# Antibody Fv design against glycine cleavage system H protein

Target sequence: MGVVRGCEVPEDLLYNIDNNVWIRKESDGTATVGLTSYACSLAGQIVSYTPKKVGKAVKKDKSCATVESGKWVGPAKTPVSGEVVATNDAVAAKPGLINEDPYGEGWLVKIKPDDWDGETGDLKTGGDALAAFEAKMDSDGFGGC

Starting Fv, numbered sequentially along each chain: VH: QVQLQQSRAELARPGASVKMSCKASGYSFSLYDVQWVKQRPGQALEWIGYILPVMDMWKNNQKFKDKATLTADKSSSTAYMQLSSLTSDDSAVYYCAREGKTDDYWGQGTTLTVSS VL: DIVLTQSPAILSVTPGDSVSLSCRASQSVGTKLHWYQQRSHESPRLLITYATTLASGIPSRFSGNGSGTDFTLNINSVETEDFGMYFCQQVKSGEYTFGGGTKLEIK

A model of the two together, with the target as the first chain:
């Protein structure tokens, strides 16, 4: 488990640093998308979750789910294009799971990717992700989780 | 020094859309809210909404939910507001502002005139 | 929505007078209330943050007090540059609101 300024950053995930989302390819060929702990720190306590419906096509860097905190509403932008194949009923019942377990039970959508190899080349993982998040936190002026 | 530079005055017809800009300099754009405020001539300030650019997180006044769309481009340090389905009631000066803890900074305003 | 009611709507004074402007909230906002000044043909500027804290660069003749629902902006010995509009703003809820304003004008 990597940590950058107190924010957890699992080293085994792929990250879109600027959009502050993670993605993991599953053994069945689907991919799971969620918010990072940094994203959760910025958003605050999440009280509402509205994913795109199962069967919907989503494009890389466009919204696959919308989350709302007390102050803000914002998109989770998918790292890859594909079809939404699952939404998270546990998060629908308890949106705060996103804050409590962003890398586990707090996932947002599962996607069947259109072109995994063609669209993941700009994503970061491992030590490169840790370095990129630290640079982003510097650029953002963020002090820590 | 912090500066918010707003786009030029707009003249539009009813039913059109306009997109105004607010270019920020002198501070870290990503983690400061940019709020948008409407003021009709001789009238009070009316809050439209705010956006936090780091993740395009926003909140609108419910009155403006279908009227105003707030976005931000971090690479150019610019916040945008698009007003749709314009009517004469949309004729106003529109301000962007950055809130700080003990200070604030306001753009100079963009005047929108909607006429037939 | 939290409604802010400012009174009086117009306040006519002579330079050197001391004045108090009222802002009343329809429900408690704690101390999450700001005061702004707007001179004619200018953008608004922050005077008081969180009911009582003087904003950077604002003269000490300005002060704020109150909490909950009743708030006051005080101007001790009004100067000619102080004439204009004054607005309160609540920031307790995620949907901010402004008061209707008080115009401070020369008598």
């Amino acid at each position: 488990m990597g940590v950058v300024r107190g924010c957890e950053v699992p080293e085994d995930l792929l990250y879109n640093i600027d959009n502050n989302v993670w993605i993991r390819k599953e053994s069945d060929g689907t991919a799971t998308v969620g918010l990072t702990s940094y994203a959760c720190s910025l958003a605050g306590q999440i009280v509402s979750y509205t994913p795109k419906k199962v069967g919907k096509a989503v494009k890389k860097d466009k919204s696959c789910a919308t989350v709302e905190s007390g102050k803000w509403v914002g998109p989770a932008k998918t790292p890859v294009s594909g079809e939404v194949v699952a939404t998270n009923d546990a998060v629908a019942a308890k949106p705060g799971l996103i804050n409590e377990d962003p890398y586990g039970e707090g996932w947002l959508v599962k996607i069947k990717p259109d072109d995994w190899d063609g669209e993941t080349g700009d994503l970061k993982t491992g030590g490169d992700a840790l370095a990129a998040f630290e640079a982003k936190m510097d650029s953002d002026g963020f002090g820590g989780c | 020094q912090v500066q918010l530079q707003q786009s030029r005055a707009e003249l539009a017809r009813p039913g059109a859309s306009v997109k105004m800009s607010c270019k920020a300099s002198g501070y870290s754009f990503s983690l400061y809210d940019v709020q948008w405020v409407k003021q009709r001539p001789g009238q009070a300030l009316e809050w439209i909404g705010y956006i936090l650019p780091v993740m395009d997180m926003w909140k609108n006044n419910q009155k403006f939910k279908d009227k105003a769309t707030l976005t931000a481009d971090k690479s150019s340090s610019t916040a945008y507001m698009q007003l749709s389905s314009l009517t004469s009631d949309d004729s106003a000066v529109y301000y962007c502002a950055r809130e700080g803890k003990t200070d604030d900074y306001w753009g100079q305003g963009t005047t929108l005139t909607v006429s037939s | 929505d939290i409604v802010l009611t400012q009174s009086p709507a117009i306040l006519s004074v002579t330079p050197g007078d001391s004045v108090s402007l009222s802002c009343r909230a329809s429900q408690s906002v704690g101390t999450k209330l700001h005061w702004y000044q707007q001179r004619s043909h200018e953008s608004p500027r922050l005077l008081i943050t969180y009911a009582t804290t003087l904003a950077s660069g604002i003269p000490s003749r300005f002060s704020g007090n109150g909490s909950g629902t009743d708030f006051t902006l005080n101007i001790n010995s009004v100067e000619t540059e102080d004439f204009g509009m004054y607005f309160c703003q609540q920031v307790k809820s995620g949907e901010y609101t402004f008061g209707g304003g008080t115009k401070l004008e020369i008598k």

All structures and outcomes here are model predictions rather than experimental measurements.

## Trial 1: heavy-chain D33T

Heavy-chain D33T is compared with the starting sequence, and its predicted binding is better. The starting Fv has no reliable pose, whereas the variant docks with T33, in CDR-H1, grazing target W72. A small, neutral side chain probably suits the indole ring better than a carboxylate does. This variant becomes the parent sequence.

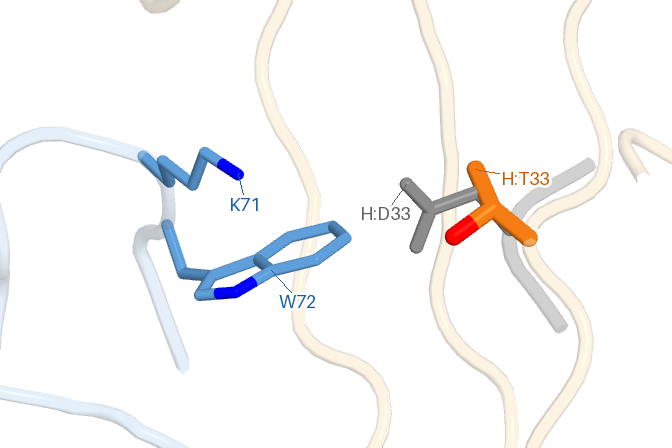
Heavy-chain D33T near target K71 and W72, with the old side chain gray, the new one orange and target residues blue. In every panel, a dashed line is a polar contact in that particular model; the text counts only contacts that most of the models share.

## Trial 2: heavy-chain L52R

Heavy-chain L52R greatly weakens the predicted interaction. L52, in CDR-H2, rests against target W72, and with arginine the Fv cannot be placed reliably. A long, charged side chain seems a poor replacement at this hydrophobic contact. The parent sequence stays.

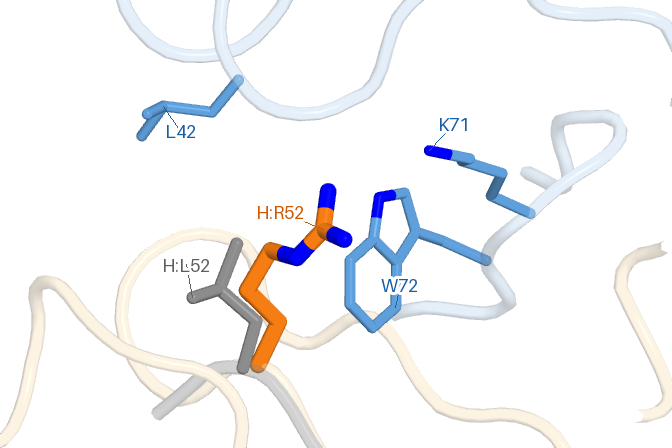
Heavy-chain L52R overlaid on the parent pose, near target L42, K71 and W72.

## Trial 3: heavy-chain S28N/D56S

With heavy-chain S28N/D56S, the Fv is predicted to bind far less well than the parent sequence. S28 in CDR-H1 hydrogen-bonds to the backbone of target S139, while D56 in CDR-H2 touches target P75 and forms a salt bridge with K77. The variant has no dependable pose and is dropped. Losing the charge pair is a plausible cause, but the substitutions are not tested separately.

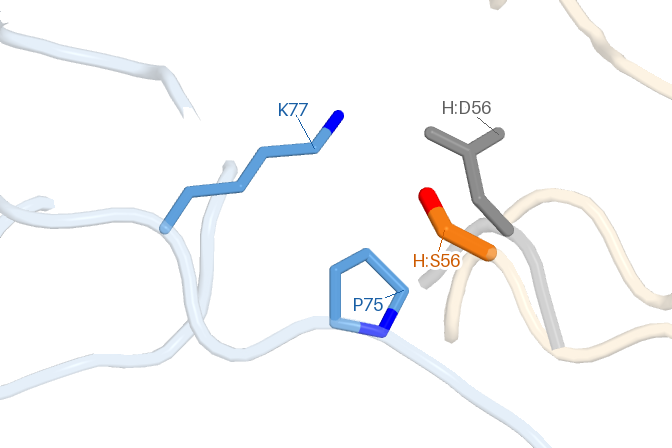
Heavy-chain D56S overlaid on the parent pose, near target P75 and K77.

## Trial 4: heavy-chain L52F/D56G

Heavy-chain L52F/D56G makes the Fv much less sticky toward the target in the model. Phenylalanine adds bulk where leucine meets target W72, and glycine removes the side chain that reaches target P75 and K77. Either could explain the lack of a reliable pose. Neither is kept.

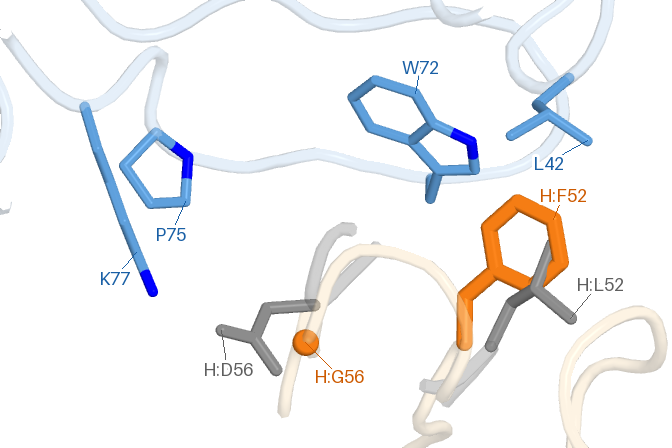
Heavy-chain L52F/D56G with target L42, W72, P75 and K77.

## Trial 5: heavy-chain M57F

Heavy-chain M57F gives much weaker computed binding. M57, in CDR-H2, nestles against target W72 and the helix residues L42 and A43. Flexible methionine can adapt to such a surface, whereas a rigid phenyl ring may not fit. No trustworthy pose emerges, and M57 stays.

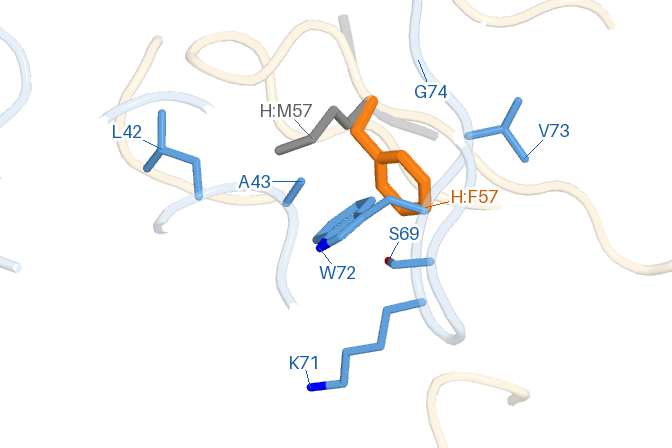
Heavy-chain M57F overlaid on the parent pose, near target L42, A43 and W72.

## Trial 6: heavy-chain L31N/Y50F

Heavy-chain L31N/Y50F is compared with the parent sequence, and its predicted binding is far worse. L31 in CDR-H1 lies against target D140 and F142. Y50 in CDR-H2 contacts target W72 and hydrogen-bonds to the K71 backbone. The variant has no reliable pose and is discarded. The cause could be the polar residue at 31, the missing hydroxyl at 50, or both.

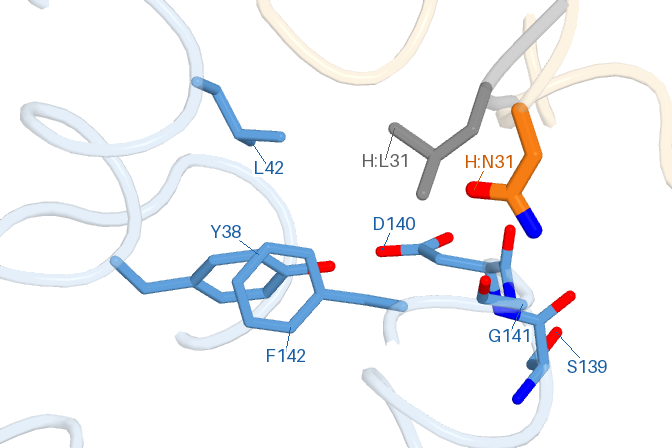
Heavy-chain L31N overlaid on the parent pose, near target D140, G141 and F142.

## Trial 7: heavy-chain S28P/K59N

Heavy-chain S28P/K59N leaves the predicted interaction about the same. Proline gives up the hydrogen bond to target S139 but lies against G141. In CDR-H2, N59 exchanges lysine's packing against target K71 for a hydrogen bond to that residue's backbone. Both positions appear to have some latitude, though opposing effects could cancel. The parent sequence stays.

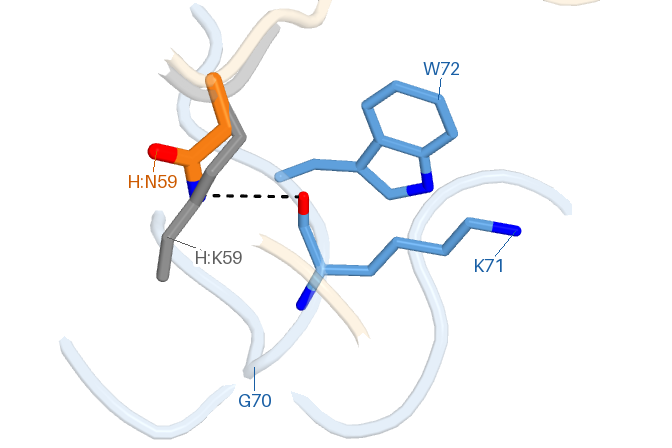
Heavy-chain K59N with target G70, K71 and W72.

## Trial 8: heavy-chain L31R

With heavy-chain L31R, the Fv is expected to fall far below the parent sequence as a binder. Arginine might seem a good partner for target D140, yet the variant does not dock convincingly. Together with trial 6, this suggests that leucine's nonpolar contact with target D140 and F142 is worth more than a possible charge pair. L31 stays.

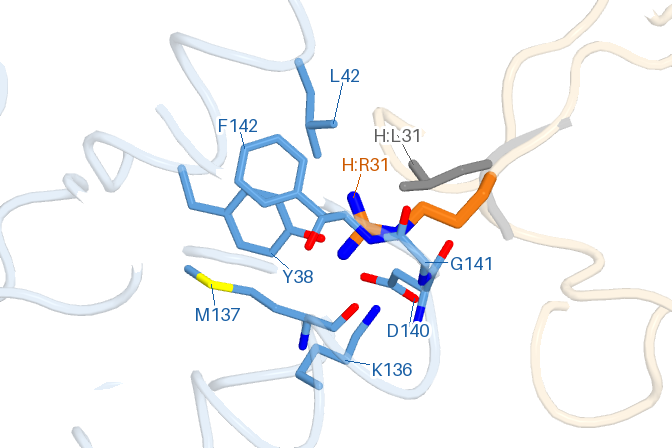
Heavy-chain L31R overlaid on the parent pose, near target D140, G141 and F142.

## Trial 9: heavy-chain L52R/D56E

Heavy-chain L52R/D56E sharply reduces predicted binding, leaving no reliable pose. Glutamate retains the charge that pairs with target K77, but arginine again replaces the leucine against target W72. L52R alone has the same effect, so the trial says little about D56E. Neither is kept.

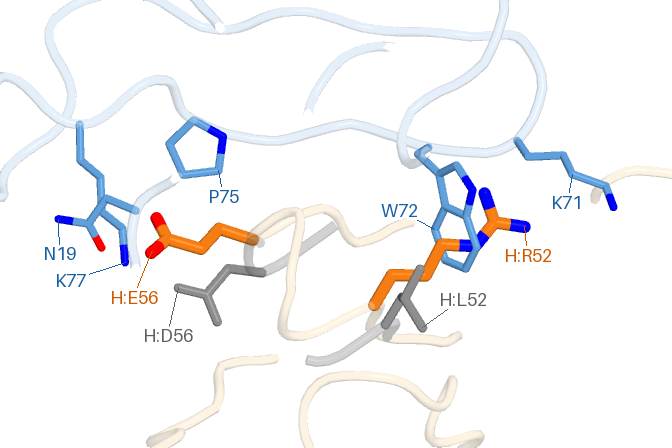
Heavy-chain L52R/D56E overlaid on the parent pose, near target W72, P75 and K77.

## Trial 10: heavy-chain Y50R

Heavy-chain Y50R gives tighter computed binding. Like tyrosine, arginine hydrogen-bonds to the backbone of target K71 and lies against W72, so the contacts alone do not explain the gain. A cation–π interaction with the indole, or attraction to this generally acidic target, may contribute. Y50R joins D33T in the parent sequence.

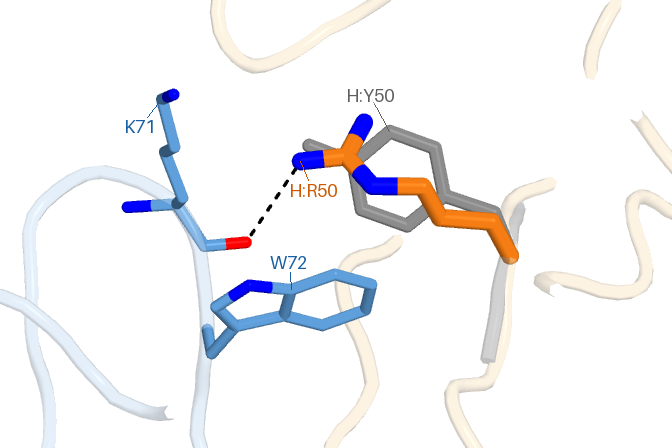
Heavy-chain Y50R with target K71 and W72.

## Trial 11: heavy-chain L52I/light-chain G94K

Heavy-chain L52I/light-chain G94K is compared with the parent sequence, and its predicted binding is far worse. I52 still contacts target W72. In CDR-L3, where glycine only brushes target G70, K94 packs against it and forms a salt bridge with target E68. However, heavy-chain K59 loses its contact with target K71. Isoleucine's branching or the added bulk at 94 may shift the fit enough to outweigh the new salt bridge. The pair is dropped.

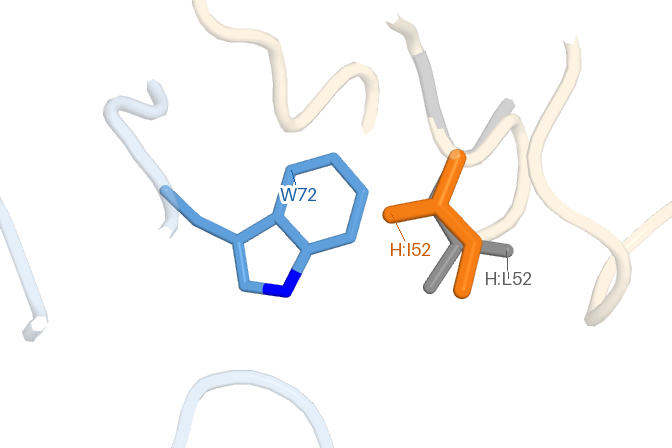
Heavy-chain L52I with target W72.

## Trial 12: heavy-chain L52F/light-chain G94S

Heavy-chain L52F/light-chain G94S weakens the predicted interaction. F52 keeps the contact with target W72 and also reaches L42, while S94 only skims target G70 and K71. Meanwhile, heavy-chain M57 loses target L42 and heavy-chain K59 loses target K71. The larger ring may displace methionine from the helix, although serine's share is unknown. The parent sequence stays.

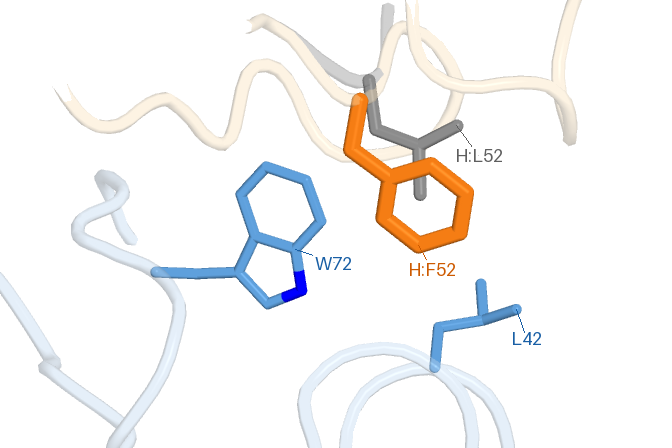
Heavy-chain L52F with target L42 and W72.

## Trial 13: heavy-chain R50K/K59Y

With heavy-chain R50K/K59Y, the Fv is predicted to bind more tightly than the parent sequence. K50 preserves the positive charge, the hydrogen bond to the target K71 backbone and the contact with W72. Y59 lies against both target K71 and W72, where lysine meets only K71. The broader contact may help, but neither substitution is isolated. Both are carried forward.

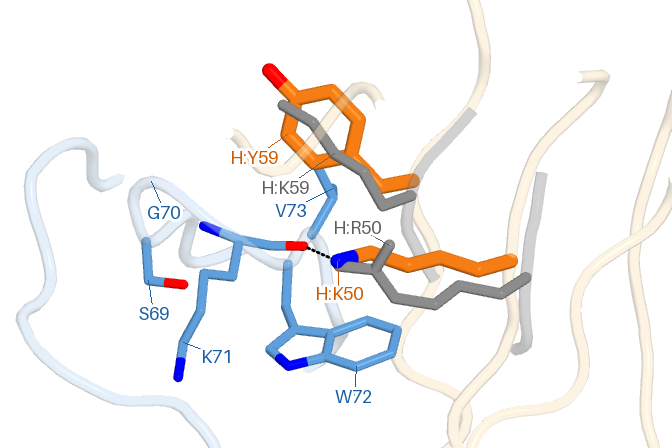
Heavy-chain R50K/K59Y with target G70, K71, W72 and V73.

## Trial 14: heavy-chain Y59V/light-chain G94W

Heavy-chain Y59V/light-chain G94W leaves the Fv far less sticky in the model. V59 keeps target W72 but no longer reaches K71. W94 packs against target K71, but the backbone-to-backbone hydrogen bond that G94 makes with target G70 in this parent is gone. Heavy-chain K50 also loses its bond to the target K71 backbone, while heavy-chain K74 gains one to the target D18 backbone. These changes suggest a shifted pose with a poorer hold on the target's K71 loop. Neither substitution is kept.

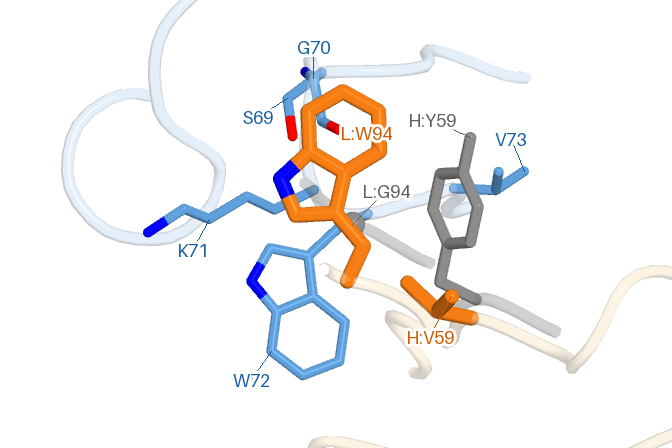
Heavy-chain Y59V/light-chain G94W with target G70, K71 and W72.

## Trial 15: heavy-chain L52R

Heavy-chain L52R, now alongside K50 and Y59, gives much weaker computed binding. Leucine still rests on target W72 in this parent, and arginine again leaves no dependable pose. The changes nearby do not appear to make room for a long, charged side chain here. L52 stays.

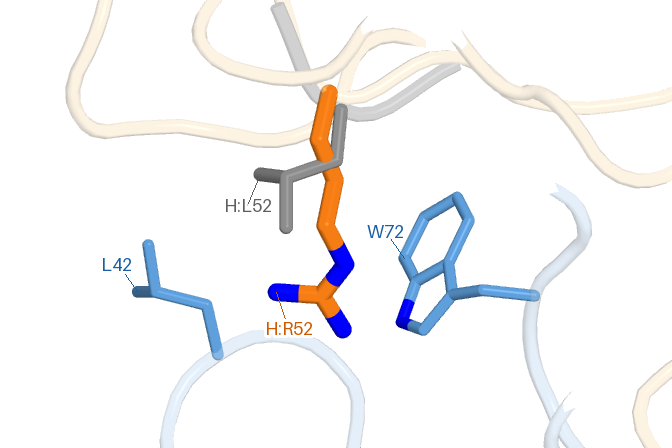
Heavy-chain L52R overlaid on the parent pose, near target L42 and W72.

## Trial 16: heavy-chain S30I/V54I

Heavy-chain S30I/V54I is compared with the parent sequence, and its predicted binding is far worse. S30 in CDR-H1 sits against target D140 and hydrogen-bonds to it, and V54 in CDR-H2 touches target L42. Isoleucine removes the hydroxyl at 30 and adds bulk at both sites, and either effect could account for the lack of a reliable pose. The pair is discarded.

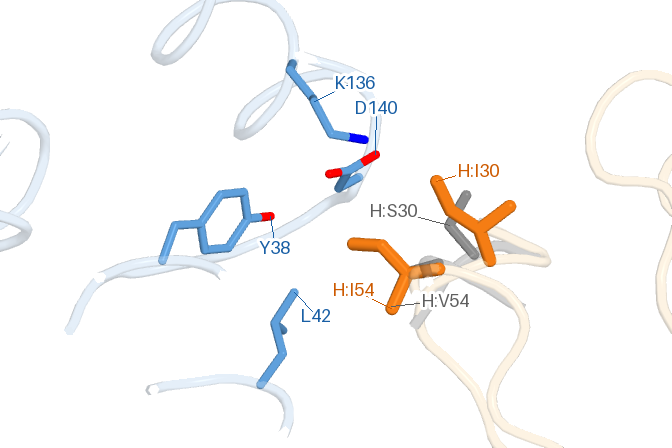
Heavy-chain S30I/V54I with target Y38, L42, K136 and D140.

## Trial 17: heavy-chain Y59K/light-chain K32E

Heavy-chain Y59K/light-chain K32E strengthens the predicted interaction. The restored K59 keeps target K71 but gives up tyrosine's contact with W72. Light-chain position 32, in CDR-L1, makes no persistent target contact as either lysine or glutamate. The contacts do not explain the gain, though the charge reversal might act indirectly. Both substitutions are kept.

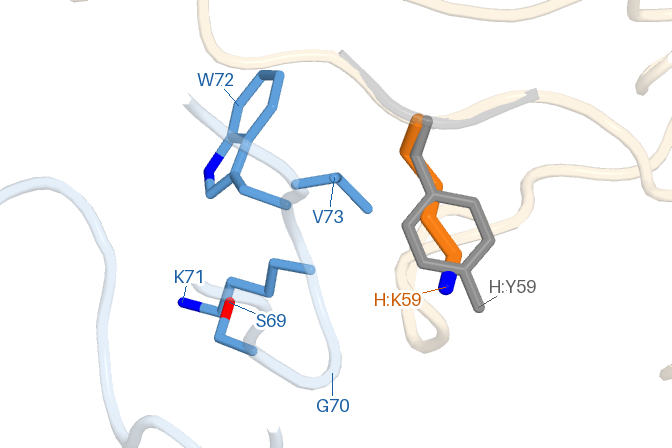
Heavy-chain Y59K with target G70, K71 and W72.

## Resulting design

The trial 17 variant is the best overall, with a confidently modelled interface and far better predicted binding than the starting Fv. Its net substitutions are heavy-chain D33T/Y50K and light-chain K32E.

Final sequence: VH: QVQLQQSRAELARPGASVKMSCKASGYSFSLYTVQWVKQRPGQALEWIGKILPVMDMWKNNQKFKDKATLTADKSSSTAYMQLSSLTSDDSAVYYCAREGKTDDYWGQGTTLTVSS VL: DIVLTQSPAILSVTPGDSVSLSCRASQSVGTELHWYQQRSHESPRLLITYATTLASGIPSRFSGNGSGTDFTLNINSVETEDFGMYFCQQVKSGEYTFGGGTKLEIK

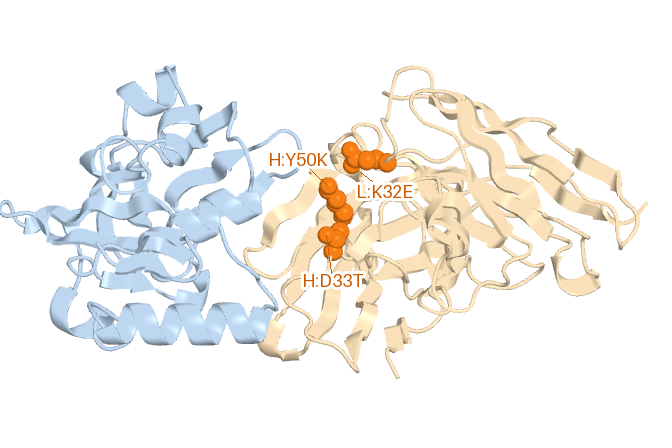
The final complex, with the target pale blue, the Fv pale orange and side chains that differ from the start as orange spheres.

## What the predictions favor

The modelled interface rests on CDR-H1 and CDR-H2, with target W72 at its center, surrounded by heavy-chain T33, K50, L52 and M57. The predictions favor threonine over aspartate at 33, lysine or arginine at 50 to bond with the target K71 backbone, leucine at 52 and flexible methionine at 57. Heavy-chain V54, M55 and M57 cover target L42, and W58 makes a backbone hydrogen bond with target V73.

Around this core, the favored designs keep heavy-chain D56 paired with target K77, a hydroxyl at heavy-chain 30 for target D140, and nonpolar heavy-chain L31 against target D140, G141 and F142. The evidence for S30 and D56 comes only from paired substitutions. Heavy-chain 28 and 59 appear more tolerant, with lysine, asparagine or tyrosine at 59 each reaching target K71.

The predictions argue against arginine at heavy-chain 31 or 52 and phenylalanine at heavy-chain 57. Every variant that replaces heavy-chain L52 or light-chain G94 fares worse, though G94 is never changed alone. The predictions favor preserving the fit around target W72 and the K71 backbone over adding contacts that disturb it.